# Redesigning a minibinder for a DUF86 protein

The target is a DUF86 domain-containing protein from an Actinomycetota bacterium.

Target sequence: MSWTISELRAELAQGDELMTTAISGGVEAFIANQADQDVVAWRLYRIAEGTCQLASEARGQYPTVAWPELRKLRNRLAHHFRTINPVFIFVYSAMDVPKMRHALRETTAP

Starting binder: MKFYNKLRKKNFSFFFKLQDISDKLSQKTIIKKLKTFLKKYAKVLSKYFGKDESKDPRKVLKLL

Predicted starting complex, target first:
Amino acid sequence: MSWTISELRAELAQGDELMTTAISGGVEAFIANQADQDVVAWRLYRIAEGTCQLASEARGQYPTVAWPELRKLRNRLAHHFRTINPVFIFVYSAMDVPKMRHALRETTAP
Amino acid sequence: MKFYNKLRKKNFSFFFKLQDISDKLSQKTIIKKLKTFLKKYAKVLSKYFGKDESKDPRKVLKLL
């Protein structure tokens, strides 16, 4: 079930928009809003799964992406999905998703 | 780039370690530790990446 880089980019773009909205009120509002938590957790899981399902040659094209750490994140989300403290769902979505979306841009870096 | 790779690994290592002990900490304590780390991280990032907002954790700090 291999993903293409285009599929991962699409997942990142859609997820980043939804997660940005859900976290925009701050961490206290996020902790109080189960619906926002569910949206963010599901989308974060889909993105993490996509990084794990990307073909190895495609990962090699983006060596600055922390692929082993993203696999570890995916495993933590899969294993502890319902018990993970939402503060961590918040910070992974706020920091790691935008960094990954940036790292996977189509624009050529010299 | 050894320094960038070290910084990237330190970021994930901190989040994973804090998550592992978080059941022993209050939410306020967890958020305080995250703020402290991100303030230090932001200072280091600004030295090496300038004003690249996509890598700047100060936006995350505003939400914590």
């Amino acid at each position: 079930m291999s993903w293409t880089i285009s599929e991962l980019r699409a997942e990142l773009a859609q997820g980043d928009e939804l997660m940005t909205t859900a976290i925009s009120g701050g961490v206290e509002a996020f902790i109080a809003n189960q619906a926002d938590q569910d949206v963010v957790a599901w989308r974060l899981y889909r993105i993490a799964e996509g990084t794990c399902q990307l073909a190895s040659e495609a990962r090699g094209q983006y060596p600055t992406v922390a692929w082993p750490e993203l696999r570890k994140l995916r495993n933590r989300l899969a294993h502890h999905f319902r018990t993970i403290n939402p503060v961590f769902i918040f910070v992974y979505s706020a920091m790691d998703v935008p960094k990954m979306r940036h790292a996977l841009r189509e624009t050529t870096a010299p | 780039m050894k320094f960038y790779n070290k910084l990237r690994k330190k970021n994930f290592s901190f989040f994973f370690k804090l998550q592992d002990i978080s059941d022993k900490l209050s939410q306020k304590t967890i958020i305080k530790k995250l703020k402290t780390f991100l303030k230090k991280y932001a200072k280091v990032l600004s030295k090496y990446f300038g004003k690249d907002e996509s890598k700047d954790p100060r936006k995350v700090l505003k939400l914590l």

All structures and binding outcomes here are computer predictions, not measurements.

1. How does a binder with R8Y and L64E compare with the starting design? Its predicted binding is far weaker, so both swaps are dropped. Originally, binder Arg8 hydrogen-bonds to the backbone of target Thr64, and the binder's last residue, Leu64, rests against target Val27 and Phe90. The variant cannot be placed reliably on the target. A charged glutamate plausibly suits that greasy patch poorly, but either swap could be responsible.

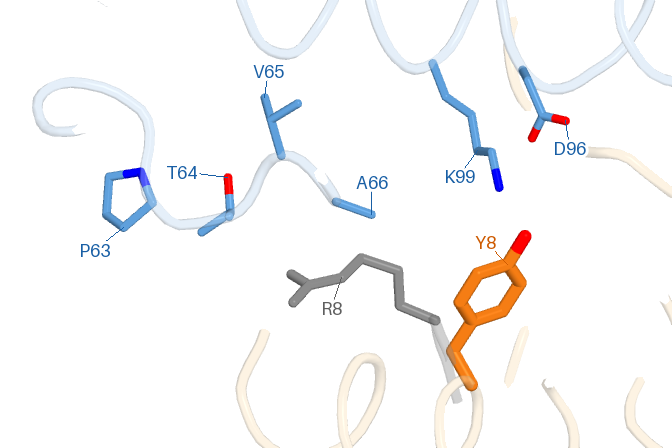
R8Y laid onto the earlier pose near target Thr64 and Ala66, with the old side chain gray, the new one orange and target residues blue. These views use one predicted model apiece and draw its polar contacts as dashes; the text follows the consensus of the predictions, so the two can differ.

2. Would D20Y hurt the binder's grip? Yes, it is predicted to weaken binding greatly, and the starting design stays. Binder Asp20 forms a salt bridge with target Arg76, whereas the tyrosine only grazes target Lys72. The binder shifts: its Asp23 takes over the salt bridge, but its Phe12 loses contact with target Ala66, Glu69 and Asp96. The cost may therefore extend well beyond the swapped residue.

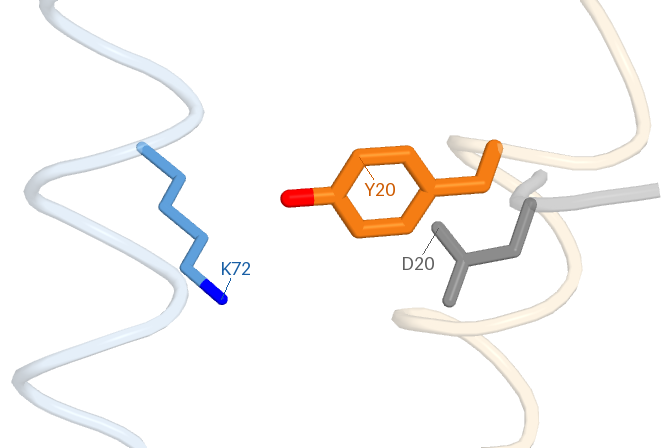
D20Y beside target Lys72, with the old binder laid onto the new pose.

3. Is the D56P variant a weaker or stronger partner? Stronger, the prediction says, and it becomes the current lead. Asp56, in the binder's third helix, has no lasting contact with the target, while proline sits against target Lys99. Although lysine has a charged tip, its long hydrocarbon stem offers a surface that may suit proline's nonpolar ring. Proline could also help by stiffening the local backbone.

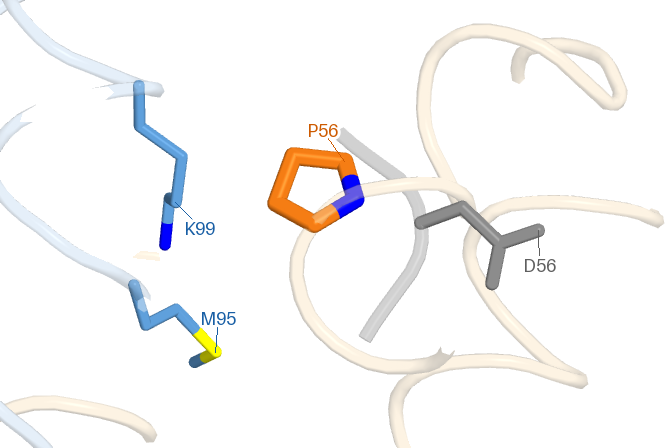
D56P with target Met95 and Lys99.

4. Do L34K and V60L make binding tighter, looser or the same? Much looser, as modelled, so neither is kept. In the current lead, binder Leu34 brushes target Val87 and Val91, and binder Val60 fits against target Ala94 and Met95. No dependable arrangement emerges for the variant. Lysine may bring charge into an oily region, or leucine may crowd a snug spot, but this round cannot separate the two.

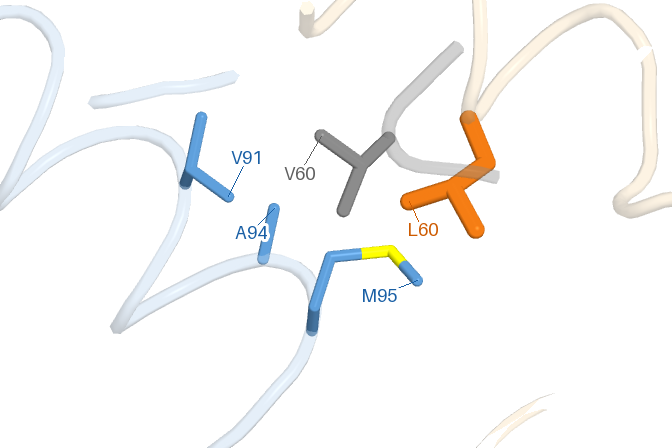
V60L with target Val91, Ala94 and Met95.

5. After F16L, does the binder attach better than before? No, it is expected to attach less well, so Phe16 stays. This ring on the binder's first helix spans target Lys72, Leu73, Arg76 and Tyr92, while leucine reaches only Arg76. A few contacts rearrange elsewhere, but the simplest reading is that leucine, though also hydrophobic, is too small to cover this surface.

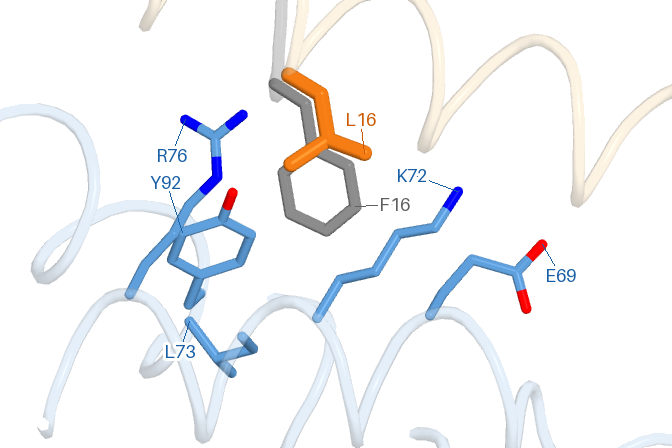
F16L with target Lys72, Leu73, Arg76 and Tyr92.

6. Do R8V and L18D make a better or a worse binder? A far worse one by prediction, and both are discarded. In the current lead, binder Arg8 bonds to the backbone of target Thr64, and binder Leu18 leans on target Phe88. The variant's position is too uncertain to read new contacts. Aspartate seems a poor neighbour for an aromatic face, and valine's side chain cannot hydrogen-bond, so both may contribute.

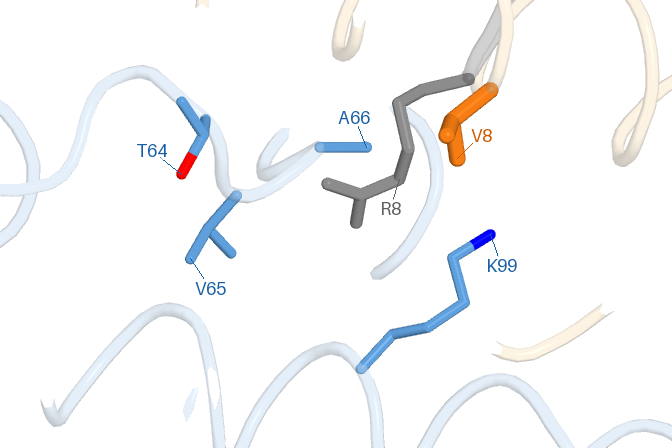
R8V laid onto the earlier pose near target Thr64, Val65 and Ala66.

7. What is the expected outcome of F12W relative to the current lead? Binding is predicted to improve, and the swap is carried forward. Binder Phe12, on the first helix, touches target Ala66, Glu69 and Asp96. Tryptophan keeps these and also reaches target Leu70, Leu73 and Tyr92, suggesting that its larger ring system fills hydrophobic space phenylalanine leaves open. Nearby, binder Arg8 gains a salt bridge to target Glu69, while binder Phe16 gives up target Tyr92.

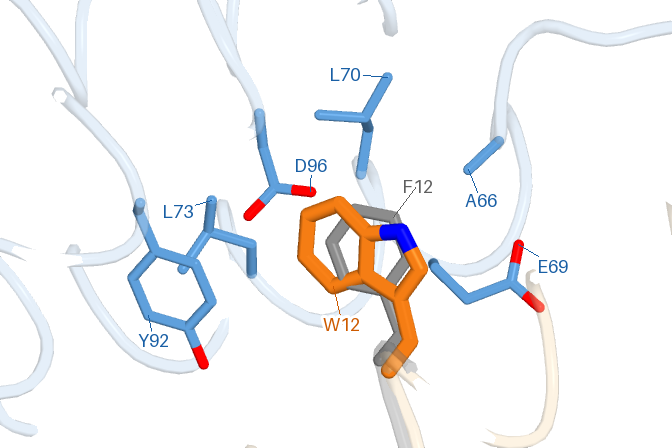
F12W among target Ala66, Glu69, Leu70, Leu73, Tyr92 and Asp96.

8. Would Q19N with V60A loosen the binder's hold? No, the computed hold improves, and both join the current lead. Binder Gln19 hydrogen-bonds to target Tyr92. The shorter asparagine bonds instead to the backbone of target Thr83 and Asn85, while staying against Phe88. Binder Ala60 meets target Ala94 and Met95 more lightly than valine does, and binder Tyr4 gains a hydrogen bond to target Lys99. The new backbone bonds are an appealing explanation, though neither swap is tested alone.

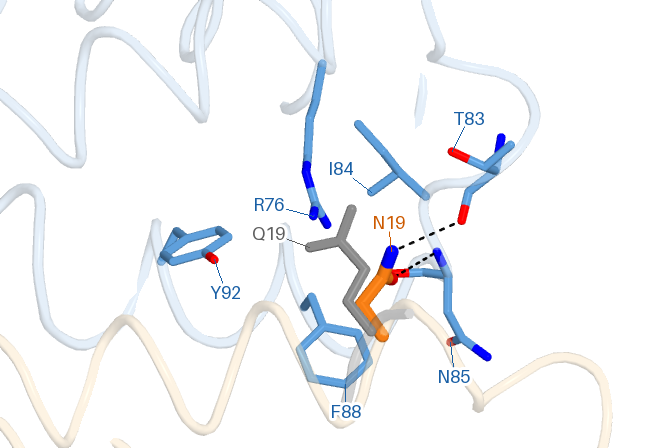
Q19N with target Thr83, Asn85, Phe88 and Tyr92.

9. Does I30T give the target a weaker or stronger partner? A much weaker one in the prediction, so the current lead stands. Ile30, on the binder's second helix, nestles against target Val87 and Phe88. With threonine there, no trustworthy bound structure appears. Threonine branches as isoleucine does but is smaller and carries a hydroxyl, which suggests that this spot needs nonpolar bulk.

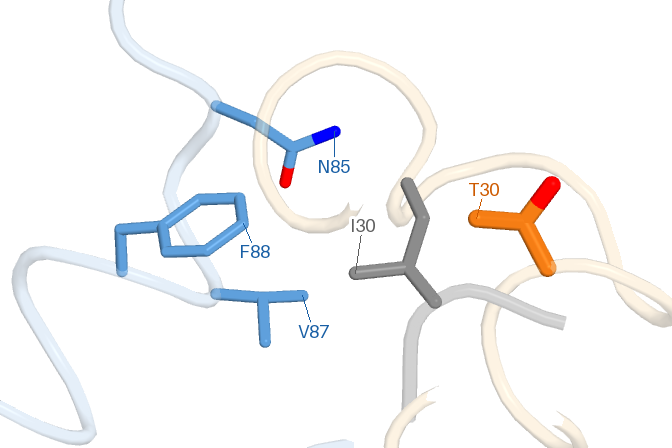
I30T laid onto the earlier pose near target Asn85, Val87 and Phe88.

10. What is the verdict on N5I with D20N: tighter, looser or the same? About the same predicted binding, and neither is adopted. Binder position 5 only skims the target near Pro63 with either residue. Binder Asn20 replaces the salt bridge to target Arg76 with a hydrogen bond. Read alongside round 2, this hints that a compact polar partner for Arg76 matters more than a negative charge.

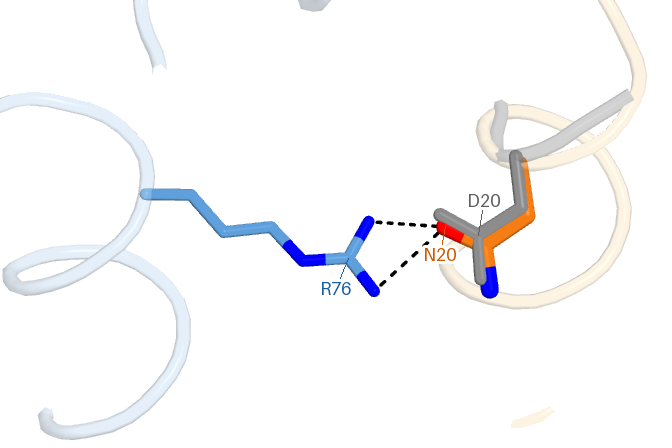
D20N beside target Arg76.

11. Does the binder attach better after F15L? No, it is modelled to attach about as before, and Phe15 remains. On the binder's first helix, Phe15 contacts target Phe88, Val91, Tyr92 and Met95. Leucine keeps all but Met95, which binder Tyr41 picks up amid other small rearrangements. Unlike in round 5, leucine preserves most of the ring's contacts, which may be why it is tolerated.

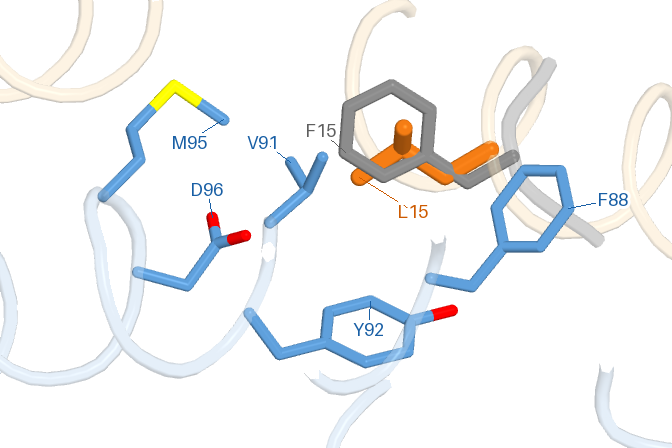
F15L with target Phe88, Val91, Tyr92 and Met95.

12. Does D52E turn this into a better or a worse binder? Neither: predicted binding stays comparable, and the swap is left out. At this point in the binder's third helix, neither aspartate nor the longer glutamate holds a steady contact with the target, so there is apparently little to gain or lose.

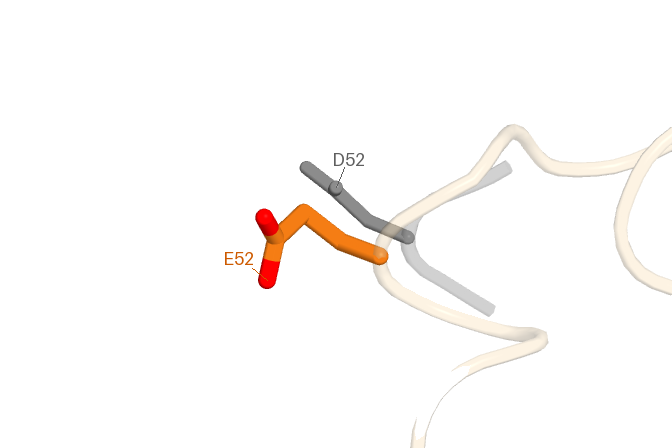
D52E, with no target residue close enough to draw.

13. How does F15L combined with L63M compare with the current lead? Binding is expected to be similar, so nothing is carried forward. Binder Leu15 again loses target Met95. Near the binder's tail, Met63 keeps leucine's contacts with target Ile23 and Phe90 and adds Ser24. Its hydrogen bond to target Val27 also survives, a link between backbones that needs no particular side chain. Either hydrophobic residue seems adequate here.

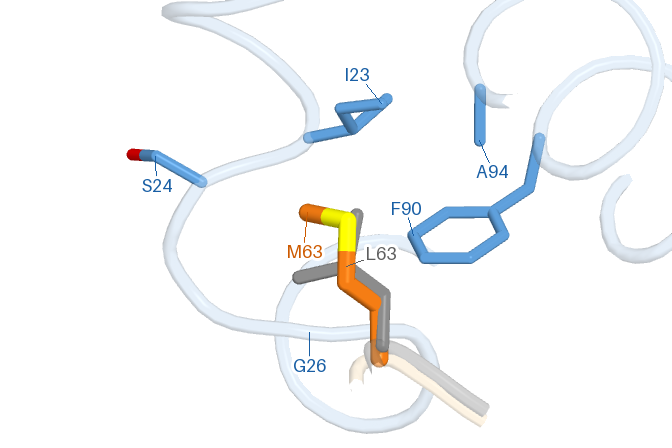
L63M with target Ile23, Ser24 and Phe90.

14. Would W12R with Q27M hurt the binder's grip? Yes, predicted binding falls sharply, and both are rejected. Binder Trp12 covers the patch around target Leu70, Leu73 and Tyr92, while binder Gln27 hydrogen-bonds to target Asn85. The variant finds no convincing placement. Given round 7, trading the broad ring for a flexible, charged arginine is a likely cause, but methionine also removes the amide at position 27.

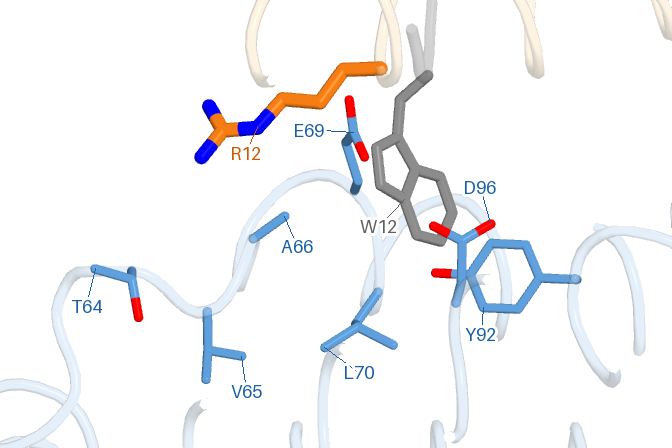
W12R with target Ala66, Glu69, Leu70, Tyr92 and Asp96.

15. Is a binder with R8N and P57V a weaker or stronger partner? Stronger, according to the prediction, and it becomes the current lead. Binder Asn8 keeps the bond to the backbone of target Thr64 but sheds arginine's contacts with Val65 and Ala66. Binder Val57 lies against target Met95, as proline does. Elsewhere, binder Glu53 gains a hydrogen bond to target His102, and binder Pro56 trades target Met95 for Pro98. The third helix may be settling more comfortably, though neither swap can claim the credit alone.

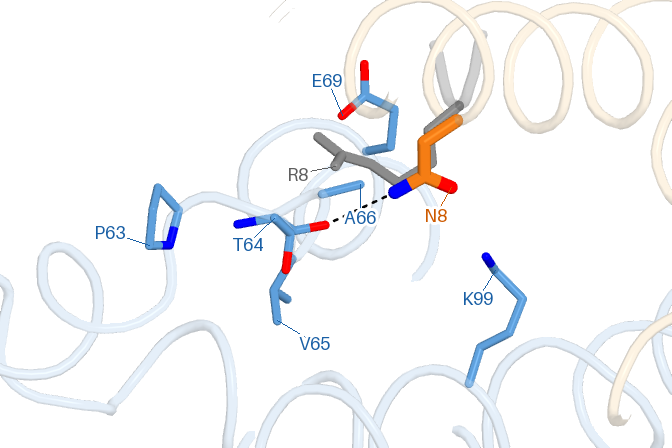
R8N with target Thr64, Val65, Ala66 and Glu69.

16. With N8Q, is binding tighter, looser or the same? Much the same, as computed, so Asn8 stays. Both amides at this binder position hydrogen-bond to the backbone of target Thr64. The longer glutamine also reaches target Ala66, with no evident benefit.

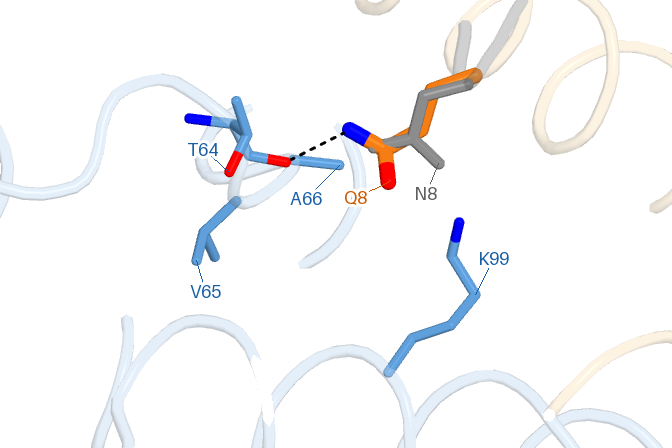
N8Q with target Thr64, Val65 and Ala66.

The best design overall comes from round 15. It carries R8N, F12W, Q19N, D56P, P57V and V60A, and is predicted to bind far better than the start, with a confidently modelled interface.

Final binder: MKFYNKLNKKNWSFFFKLNDISDKLSQKTIIKKLKTFLKKYAKVLSKYFGKDESKPVRKALKLL

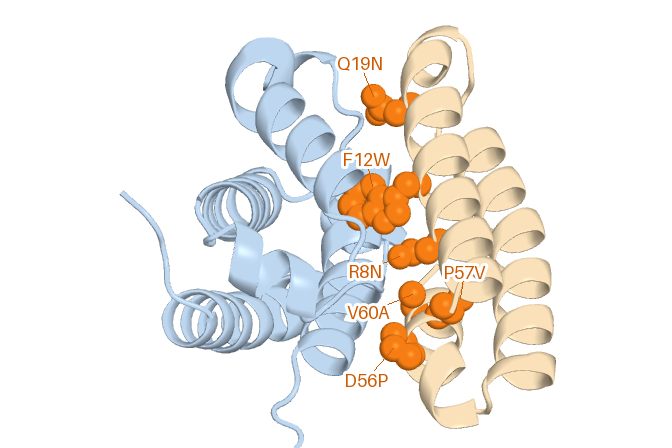
The final complex, with the target pale blue, the binder pale orange and side chains that differ from the start as orange spheres.

What does this target want from a binder? The predictions favor large aromatic side chains on the first helix: tryptophan at binder position 12, reaching target Leu70, Leu73 and Tyr92, and phenylalanine at 16, across target Lys72, Leu73 and Arg76. They also favor hydrophobic cover for target Val87 and Phe88, most clearly from binder Ile30. There is more freedom at binder position 15, which accepts phenylalanine or leucine, and at 63, which accepts leucine or methionine.

Around these contacts, the favored designs offer amides at binder positions 8 and 19 to the target's backbone, and aspartate or asparagine at 20 to target Arg76. On the third helix, they place Pro56 against target Lys99, with Val57 and Ala60 beside target Met95. The gains at binder positions 8, 19, 57 and 60 come only from paired swaps.

The predictions argue against shrinking binder position 16 to leucine, putting a bulky ring at 20, or making 30 small and polar. More tentatively, since each such swap comes with another, they warn against introducing charge at the binder's hydrophobic positions 12, 18, 34 and 64.